User: The target is sarcosine oxidase subunit gamma from Phyllobacteriaceae.

Target sequence: MAEQLTPVSPLAAVSPLGGHTSGHDGTTLAEVTGLALVSLAVSAGSEKAFAAAIRKAWKIEVPPPGMSATAGNIRLIWTAPGQYHLLMVEPQGDPLSPAMKAVSGTAWLTDQSDSHAMLRLQGPRAREALERICPLDLHPGSFAVDAAARTGMEHLGVLLIREEADRYLLLSARSSAHSFLQAVETSLDNTA

Starting binder: SAVFETEVEVDGKPVRVRVEVELLPGLSEDEPPFLPGKVEVLGEEPLRFATYVEADEDGVFVILFLFDDDGKPTPEEVTIPVPPEIVERALQ

This is the structural model for those sequences.
Amino acid sequence: MAEQLTPVSPLAAVSPLGGHTSGHDGTTLAEVTGLALVSLAVSAGSEKAFAAAIRKAWKIEVPPPGMSATAGNIRLIWTAPGQYHLLMVEPQGDPLSPAMKAVSGTAWLTDQSDSHAMLRLQGPRAREALERICPLDLHPGSFAVDAAARTGMEHLGVLLIREEADRYLLLSARSSAHSFLQAVETSLDNTA
Amino acid sequence: SAVFETEVEVDGKPVRVRVEVELLPGLSEDEPPFLPGKVEVLGEEPLRFATYVEADEDGVFVILFLFDDDGKPTPEEVTIPVPPEIVERALQ
């Protein structure tokens, strides 16, 4: 017998995993909230202008293949030739407006914030947990800090970014978020 | 997924690699399914690279973007055509 509906957290309305957090022996797995994602498709012939715009806006160089670059509240991630993802921390309002201001006329933009779910795996067992389900060589000599790669984990497509020595950001399709969370959590639990 | 081995030329020298190709769902409706490649060097040659899989009307290709010994990107790319029979197996 239900007397009234349980209020839904505002974070649950914008987070497909309800702000999930868990841990295992000092390593934490958690849903990341408060990030916006914008895809950038650089216009043909505009590569130099795009790079100049990025330097002007954020004082970084456009990352090479397999890498990302970060400054302040953003991370710019290479995903394919001429294509990037821009992550923005705690954006105000429409994430397209600040991105458009930065790259105006050099790239096509699409707001991808509602298409993805994001997990962060952080701690001493993070690499081991990922290596159990990820085919990439995650040795630091092969996958440096700020490296980014699209890969498979348990038959799901995942964008994997190494943010720091023991901290990884994982992006998956919103529709796959629960299955992927379960897969990563199970792998983490199996590290000990 | 489907696996094949081939030889590529890097800086004038042959390097044997094992390549895995798999069709996986895209990360959004606006992204095509992608075939994340795993490229494994089969010798002891130290080779650092990032991979990208390109698919078009001409076939499926794995592209290696090479890094130097200091971990800096170079302008060198290596393109590996995926044999048609391997593409067919990956689609099943």
């Amino acid at each position: 017998m239900a007397e009234q509906l349980t209020p839904v957290s505002p974070l649950a309305a914008v987070s497909p995993l309800g702000g999930h957090t868990s841990g295992h022996d000092g390593t934490t797995l958690a849903e990341v909230t408060g990030l916006a994602l914008v895809s950038l498709a650089v216009s043909a012939g505009s590569e130099k202008a795009f790079a100049a715009a990025i330097r002007k806006a954020w004082k970084i160089e456009v990352p090479p293949p397999g890498m990302s670059a970060t400054a302040g509240n953003i991370r710019l991630i290479w995903t394919a030739p001429g294509q990037y993802h821009l992550l923005m921390v705690e954006p105000q309002g429409d994430p397209l407006s600040p991105a458009m201001k930065a790259v105006s006329g050099t790239a096509w933009l699409t707001d991808q914030s509602d298409s993805h779910a994001m997990l962060r795996l952080q701690g001493p067992r993070a690499r081991e947990a990922l290596e159990r389900i990820c085919p990439l060589d995650l040795h630091p000599g092969s996958f440096a800090v700020d490296a980014a790669a699209r890969t498979g984990m348990e038959h799901l497509g995942v964008l994997l970014i190494r943010e720091e020595a023991d901290r990884y950001l994982l992006l998956s399709a919103r529709s796959s978020a629960h299955s992927f969370l379960q897969a990563v959590e199970t792998s983490l639990d199996n590290t000990a | 997924s489907a696996v094949f081995e081939t030889e590529v030329e890097v800086d004038g020298k042959p390097v044997r690699v094992r390549v895995e190709v798999e069709l996986l769902p895209g990360l959004s409706e606006d992204e095509p399914p992608f075939l994340p490649g795993k490229v494994e060097v089969l010798g002891e040659e130290p080779l650092r690279f990032a991979t990208y899989v390109e698919a078009d009307e001409d076939g499926v290709f794995v592209i290696l973007f090479l890094f130097d010994d200091d971990g800096k990107p170079t302008p060198e790319e290596v393109t590996i055509p995926v044999p048609p029979e391997i593409v067919e197996r990956a689609l099943q």

Reply: Every structure and binding effect described here is computed, not measured.

User: Binder Ser28 grazes target Gln112, and binder Phe67 grazes target Pro65. Could S28F with F67L weaken the interaction?

Reply: Yes, the prediction is that it does. Phe28 packs against target Thr79, His85, His116, Arg150 and Leu159, while Leu67 only brushes target Ser142. The added contacts don't explain the setback, and neither change can be blamed alone.

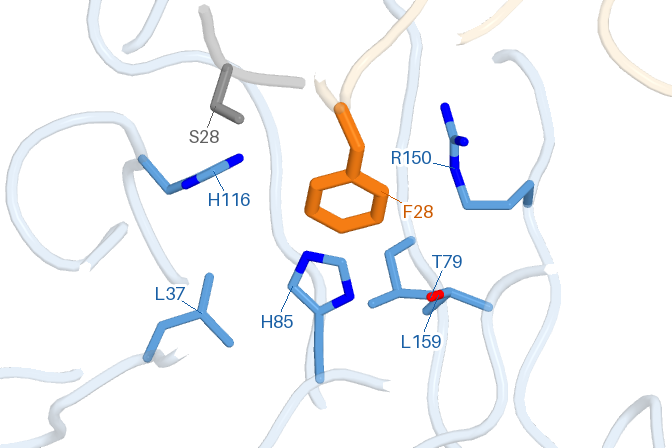
S28F near target Thr79, His85, His116, Arg150 and Leu159, with the old binder overlaid on the new pose (old side chain gray, new orange, target residues blue). Here and below, any dashes link polar atoms that lie close in one sampled model; the text goes by what most predictions agree on, which may be fewer bonds.

User: Binder Phe65, on a strand, lies against target Pro65 and Trp78. Would F65V be expected to bind less well than the incumbent?

Reply: Yes, much weaker binding is predicted. Val65 keeps the proline contact but loses the tryptophan, and binder Tyr52 loses target Ala80. Valine is probably too short to cover this patch.

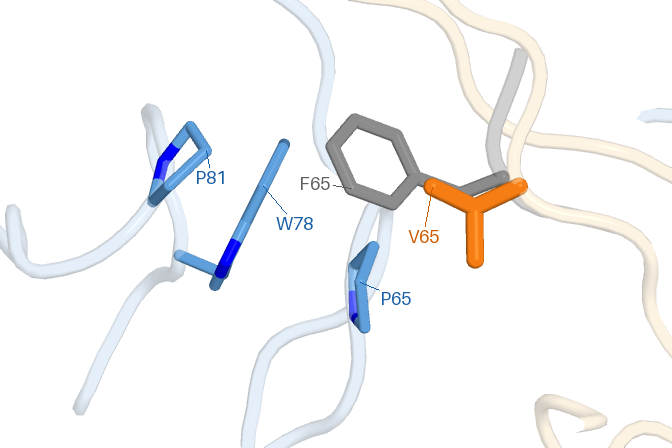
F65V beside target Pro65, Trp78 and Pro81.

User: Binder Tyr52 rests on target Trp78, Ala80 and Pro81. With Y52Q, is binding tightened or loosened?

Reply: Greatly loosened, by the look of the prediction. The mutant has no reliable pose. A polar amide presumably suits this nonpolar surface poorly.

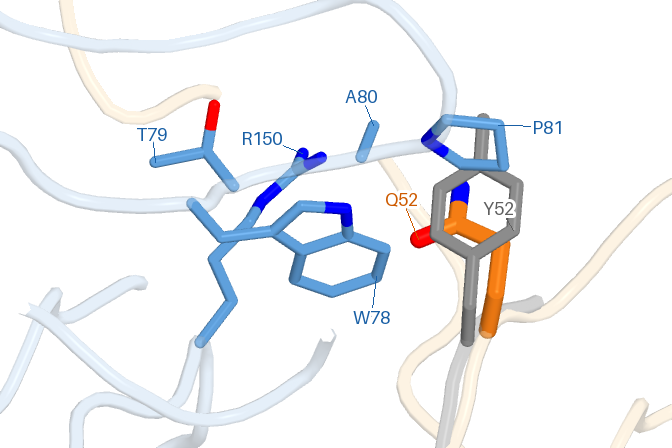
Y52Q near target Trp78, Ala80 and Pro81.

User: Binder Lys38 sits against target Pro135. If we swap in K38Y, does the binder hold on any differently?

Reply: Yes, it is predicted to hold better, and this mutant becomes the incumbent. Tyr38 packs on target Pro135, Leu136 and Thr151, and hydrogen-bonds to Thr151 and the Gly152 backbone. Binder Leu24 also gains target Gly152 and Gly157. Tyrosine seems to suit a site with both nonpolar surface and polar partners.

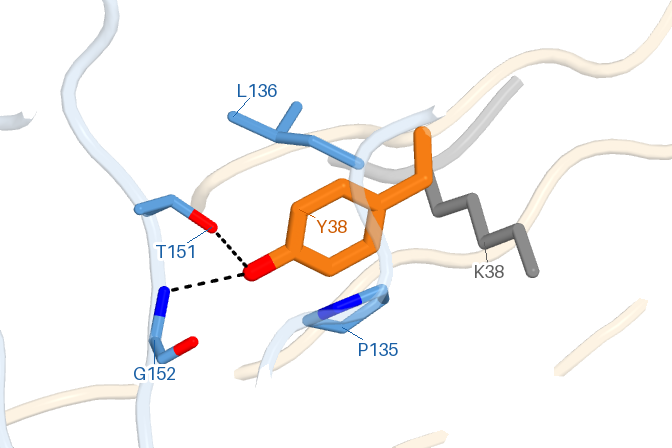
K38Y with target Pro135, Leu136, Thr151 and Gly152.

User: Binder Glu29, in a loop, has no lasting target contact. Could E29I weaken the interaction?

Reply: Yes, it is predicted to weaken it severely, and no dependable pose emerges. Contacts don't explain this; perhaps a branched, greasy residue disturbs the loop.

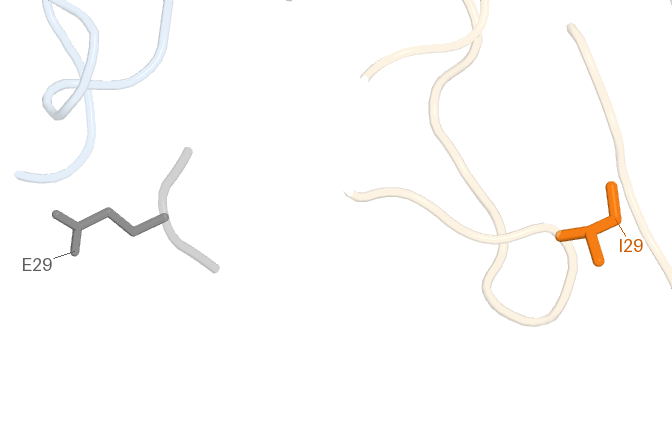
E29I overlaid on the earlier design's pose, with no target residue close enough to draw.

User: In that loop, binder Leu27 packs on target Arg150, Gly157, Val158 and Leu159, and its backbone hydrogen-bonds to target His116. Should we expect L27F to bind less well?

Reply: No, comparable binding is predicted, so leucine stays. Phe27 packs on target His85, Arg150, Val158 and Leu159, and its backbone bonds to that of target Ala173. Binder Glu22 and Ser28 gain hydrogen bonds, but binder Glu31 loses its salt bridge to target Arg150. The gains and losses may cancel.

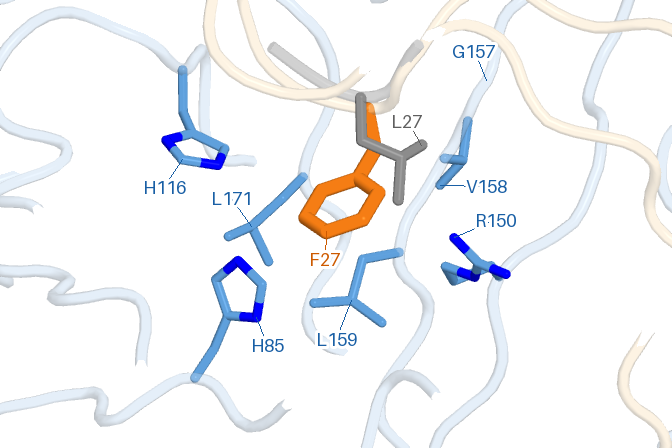
L27F among target His85, His116, Arg150, Val158 and Leu159.

User: Binder Leu35, on a strand, makes no consistent target contact. Does L35F tighten or loosen binding?

Reply: It tightens it in the prediction, so Phe35 joins Tyr38 in the incumbent. Phe35 has no consistent contact either, and binder Leu24 and Tyr38 lose some packing. The interface doesn't explain the gain, which might arise within the binder's fold.

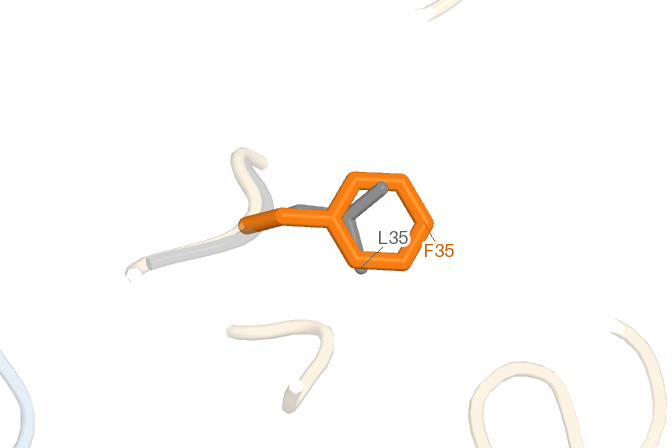
L35F, with no target residue near enough to show.

User: Binder Leu91, in the helix, also lacks steady target contact. If we swap in L91A, does the hold change?

Reply: Not really; the predicted hold is as before, and leucine is retained. Ala91 stays off the interface too, which probably explains the indifference.

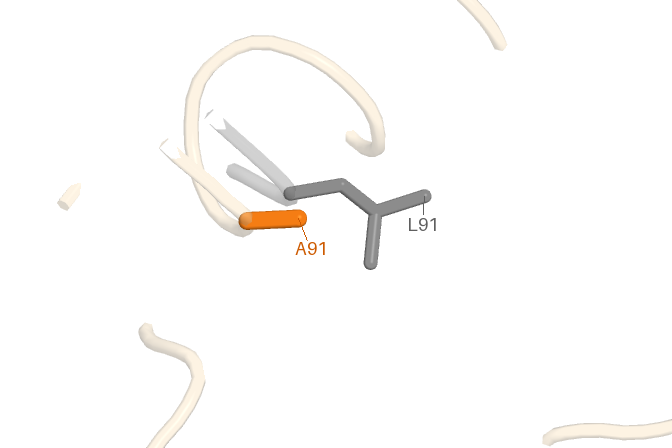
L91A, with no target residue in drawing range.

User: Binder Pro25 brushes target His155 and Gly157. Binder Tyr38 packs on target Pro135 and Leu136 and bonds to Thr151 and Gly152. Could P25T with Y38F weaken the interaction?

Reply: Yes, it is expected to. Thr25 hydrogen-bonds to the target's Gly157 backbone, while Phe38 packs on target Pro135 and Thr151 without tyrosine's hydrogen bonds. The missing hydroxyl is a plausible cause, but so is a loop loosened by losing proline.

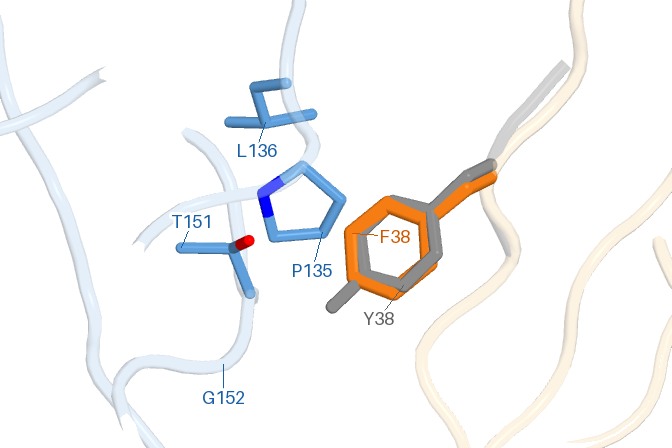
Y38F with target Pro135, Leu136, Thr151 and Gly152.

User: Binder Glu31 forms a salt bridge with target Arg150. Would the E31L mutant be expected to bind less well than the incumbent?

Reply: Yes, weaker binding is predicted. Leu31 loses the bridge and only skims target His85. A nonpolar side chain probably fits these polar surroundings badly.

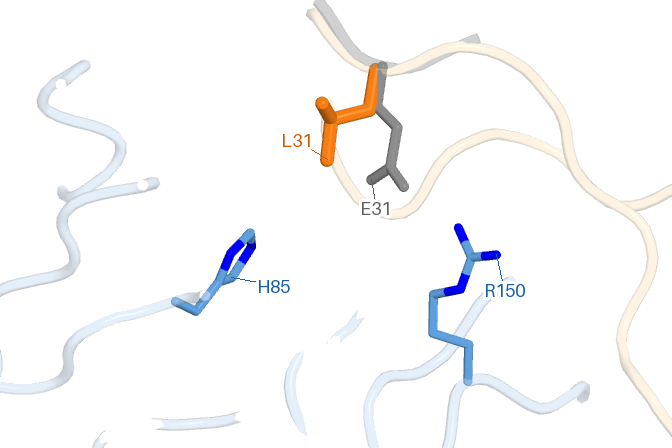
E31L near target His85 and Arg150.

User: Binder Leu27 lies on target Arg150 and Gly157 through Leu159, and binder Tyr38 bonds to target Thr151 and Gly152. With L27R and Y38F, is binding tightened or loosened?

Reply: Sharply loosened, judging by the prediction, which settles on no trustworthy pose. The earlier Phe38 mutant kept a pose, so suspicion falls on Arg27, a positive charge at a largely nonpolar patch beside target Arg150. That change is not tested alone, though.

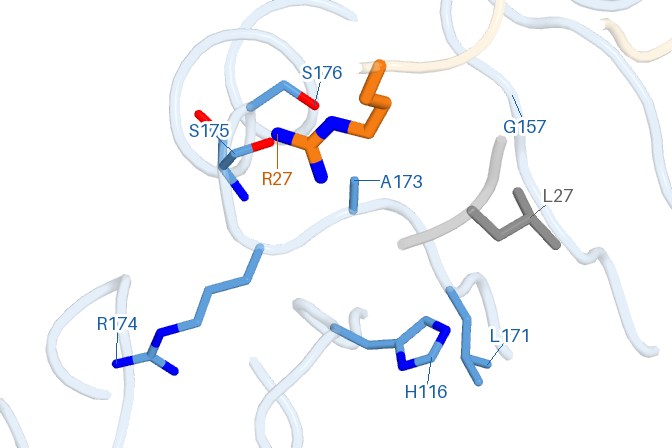
L27R overlaid on the earlier design's pose, near target His116, Gly157, Leu171 and Ala173.

User: Binder Pro36 rests on target Thr151, and binder Phe65 on target Pro65 and Trp78. If we swap in P36T and F65Y, does the hold change?

Reply: Yes, the modelled hold improves, and both changes enter the incumbent. Thr36 hydrogen-bonds to the target's Arg150 backbone, and Tyr65 preserves the aromatic packing. Binder Leu24 gains target Thr151 and Gly152, and binder Arg48 bonds to the target's Gly141 backbone. Replacing proline may help the strand settle, but the credit cannot be divided.

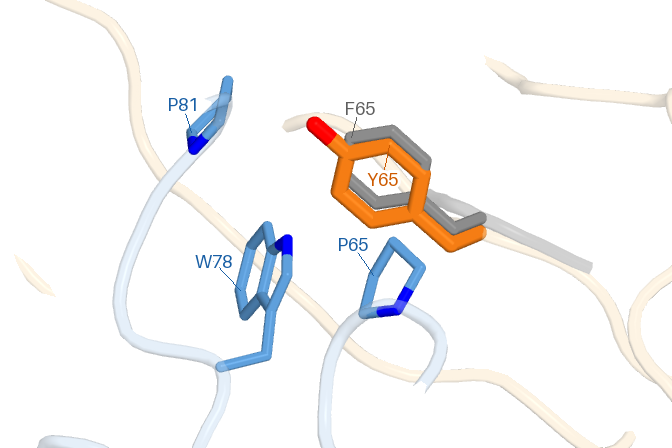
F65Y against target Pro65, Trp78 and Pro81.

User: Binder Glu31 still pairs with target Arg150. Could E31Q weaken the interaction?

Reply: Unlikely; it is predicted to stay similar, and glutamate remains. Gln31 gives up the salt bridge and lightly touches target His85, Gln112 and His116, while nearby binder loop residues gain contacts. Given the leucine result, polarity may matter more here than charge.

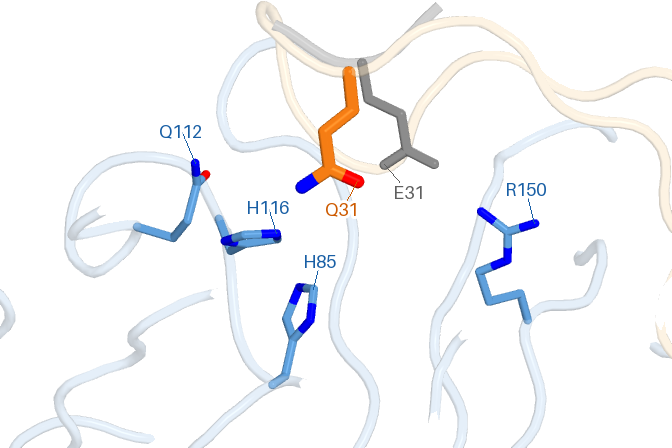
E31Q near target His85, Gln112, His116 and Arg150.

User: Binder Thr36 bonds to the target's Arg150 backbone, and binder Tyr52 covers target Trp78, Ala80 and Pro81. Would one expect T36A with Y52M to bind less well?

Reply: No, comparable binding is expected, and the incumbent stands. Ala36 packs on target Thr151, and Met52 on target Trp78 and Pro81. Unless the changes offset each other, Thr36's hydrogen bond is dispensable and nonpolar bulk suffices at 52.

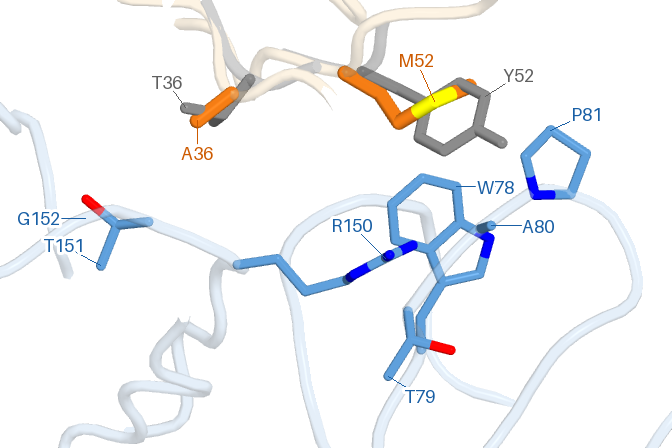
Y52M and T36A with target Trp78, Pro81, Arg150 and Thr151.

User: Binder Tyr38 lies on target Pro135 and Leu136, and binder Tyr52 on the Trp78 patch. Do Y38E and Y52E together tighten or loosen binding?

Reply: They look to loosen it greatly in the prediction. Glu38 keeps its packing and the bond to target Thr151, but loses target Gly152. Glu52 gains a salt bridge to target Arg150 but loses target Pro81, and binder Thr36 loses its hydrogen bond. Placing charges against nonpolar surfaces is probably costly, though either change could dominate.

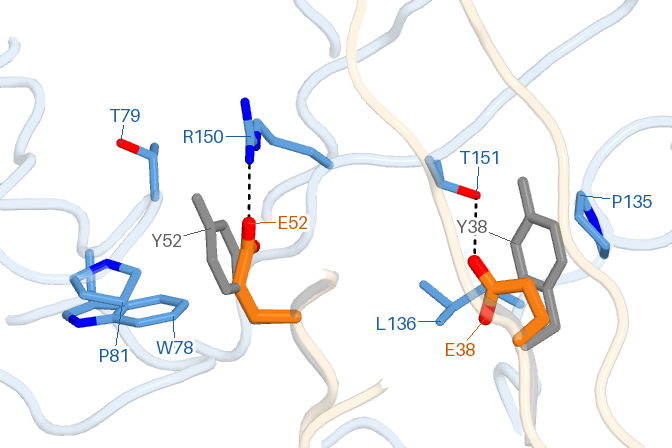
Y52E and Y38E with target Trp78, Pro81, Pro135, Leu136, Arg150 and Thr151.

User: Which design is best overall?

Reply: The one carrying L35F, P36T, K38Y and F65Y. It has a confidently modelled interface and is predicted to bind far better than the start.

Final binder: SAVFETEVEVDGKPVRVRVEVELLPGLSEDEPPFFTGYVEVLGEEPLRFATYVEADEDGVFVILYLFDDDGKPTPEEVTIPVPPEIVERALQ

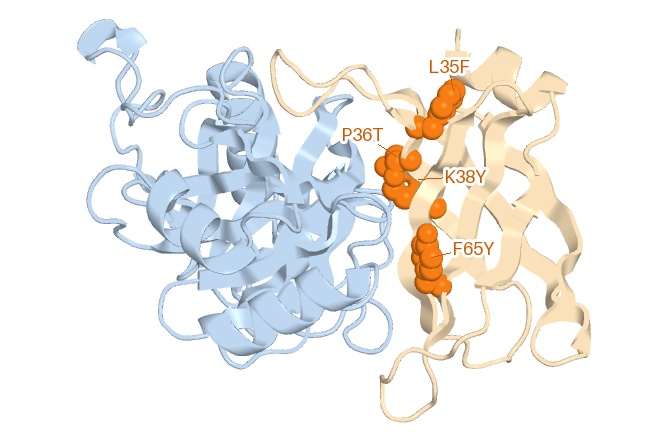
The final complex, with the target pale blue, the binder pale orange and the changed side chains as orange spheres.

User: What does this target want from a binder?

Reply: The predictions favor large hydrophobic side chains around target Trp78: an aromatic ring at binder position 65, and tyrosine or perhaps methionine at 52. They favor tyrosine at binder 38, packing on target Pro135 and Leu136 while bonding to Thr151 and Gly152.

Around target Gly157 through Leu159, leucine or phenylalanine works at binder 27, with binder Leu24 and Phe34 packing nearby. Binder 31 prefers glutamate or glutamine near target Arg150. Threonine, or possibly alanine, fits at binder 36, and binder Phe35 helps without steady target contact.

In the binder, the predictions argue against valine at 65, glutamine at 52, isoleucine at 29 and leucine at 31. Less certainly, since those changes come in pairs, they disfavor charged replacements at 27, 38 and 52.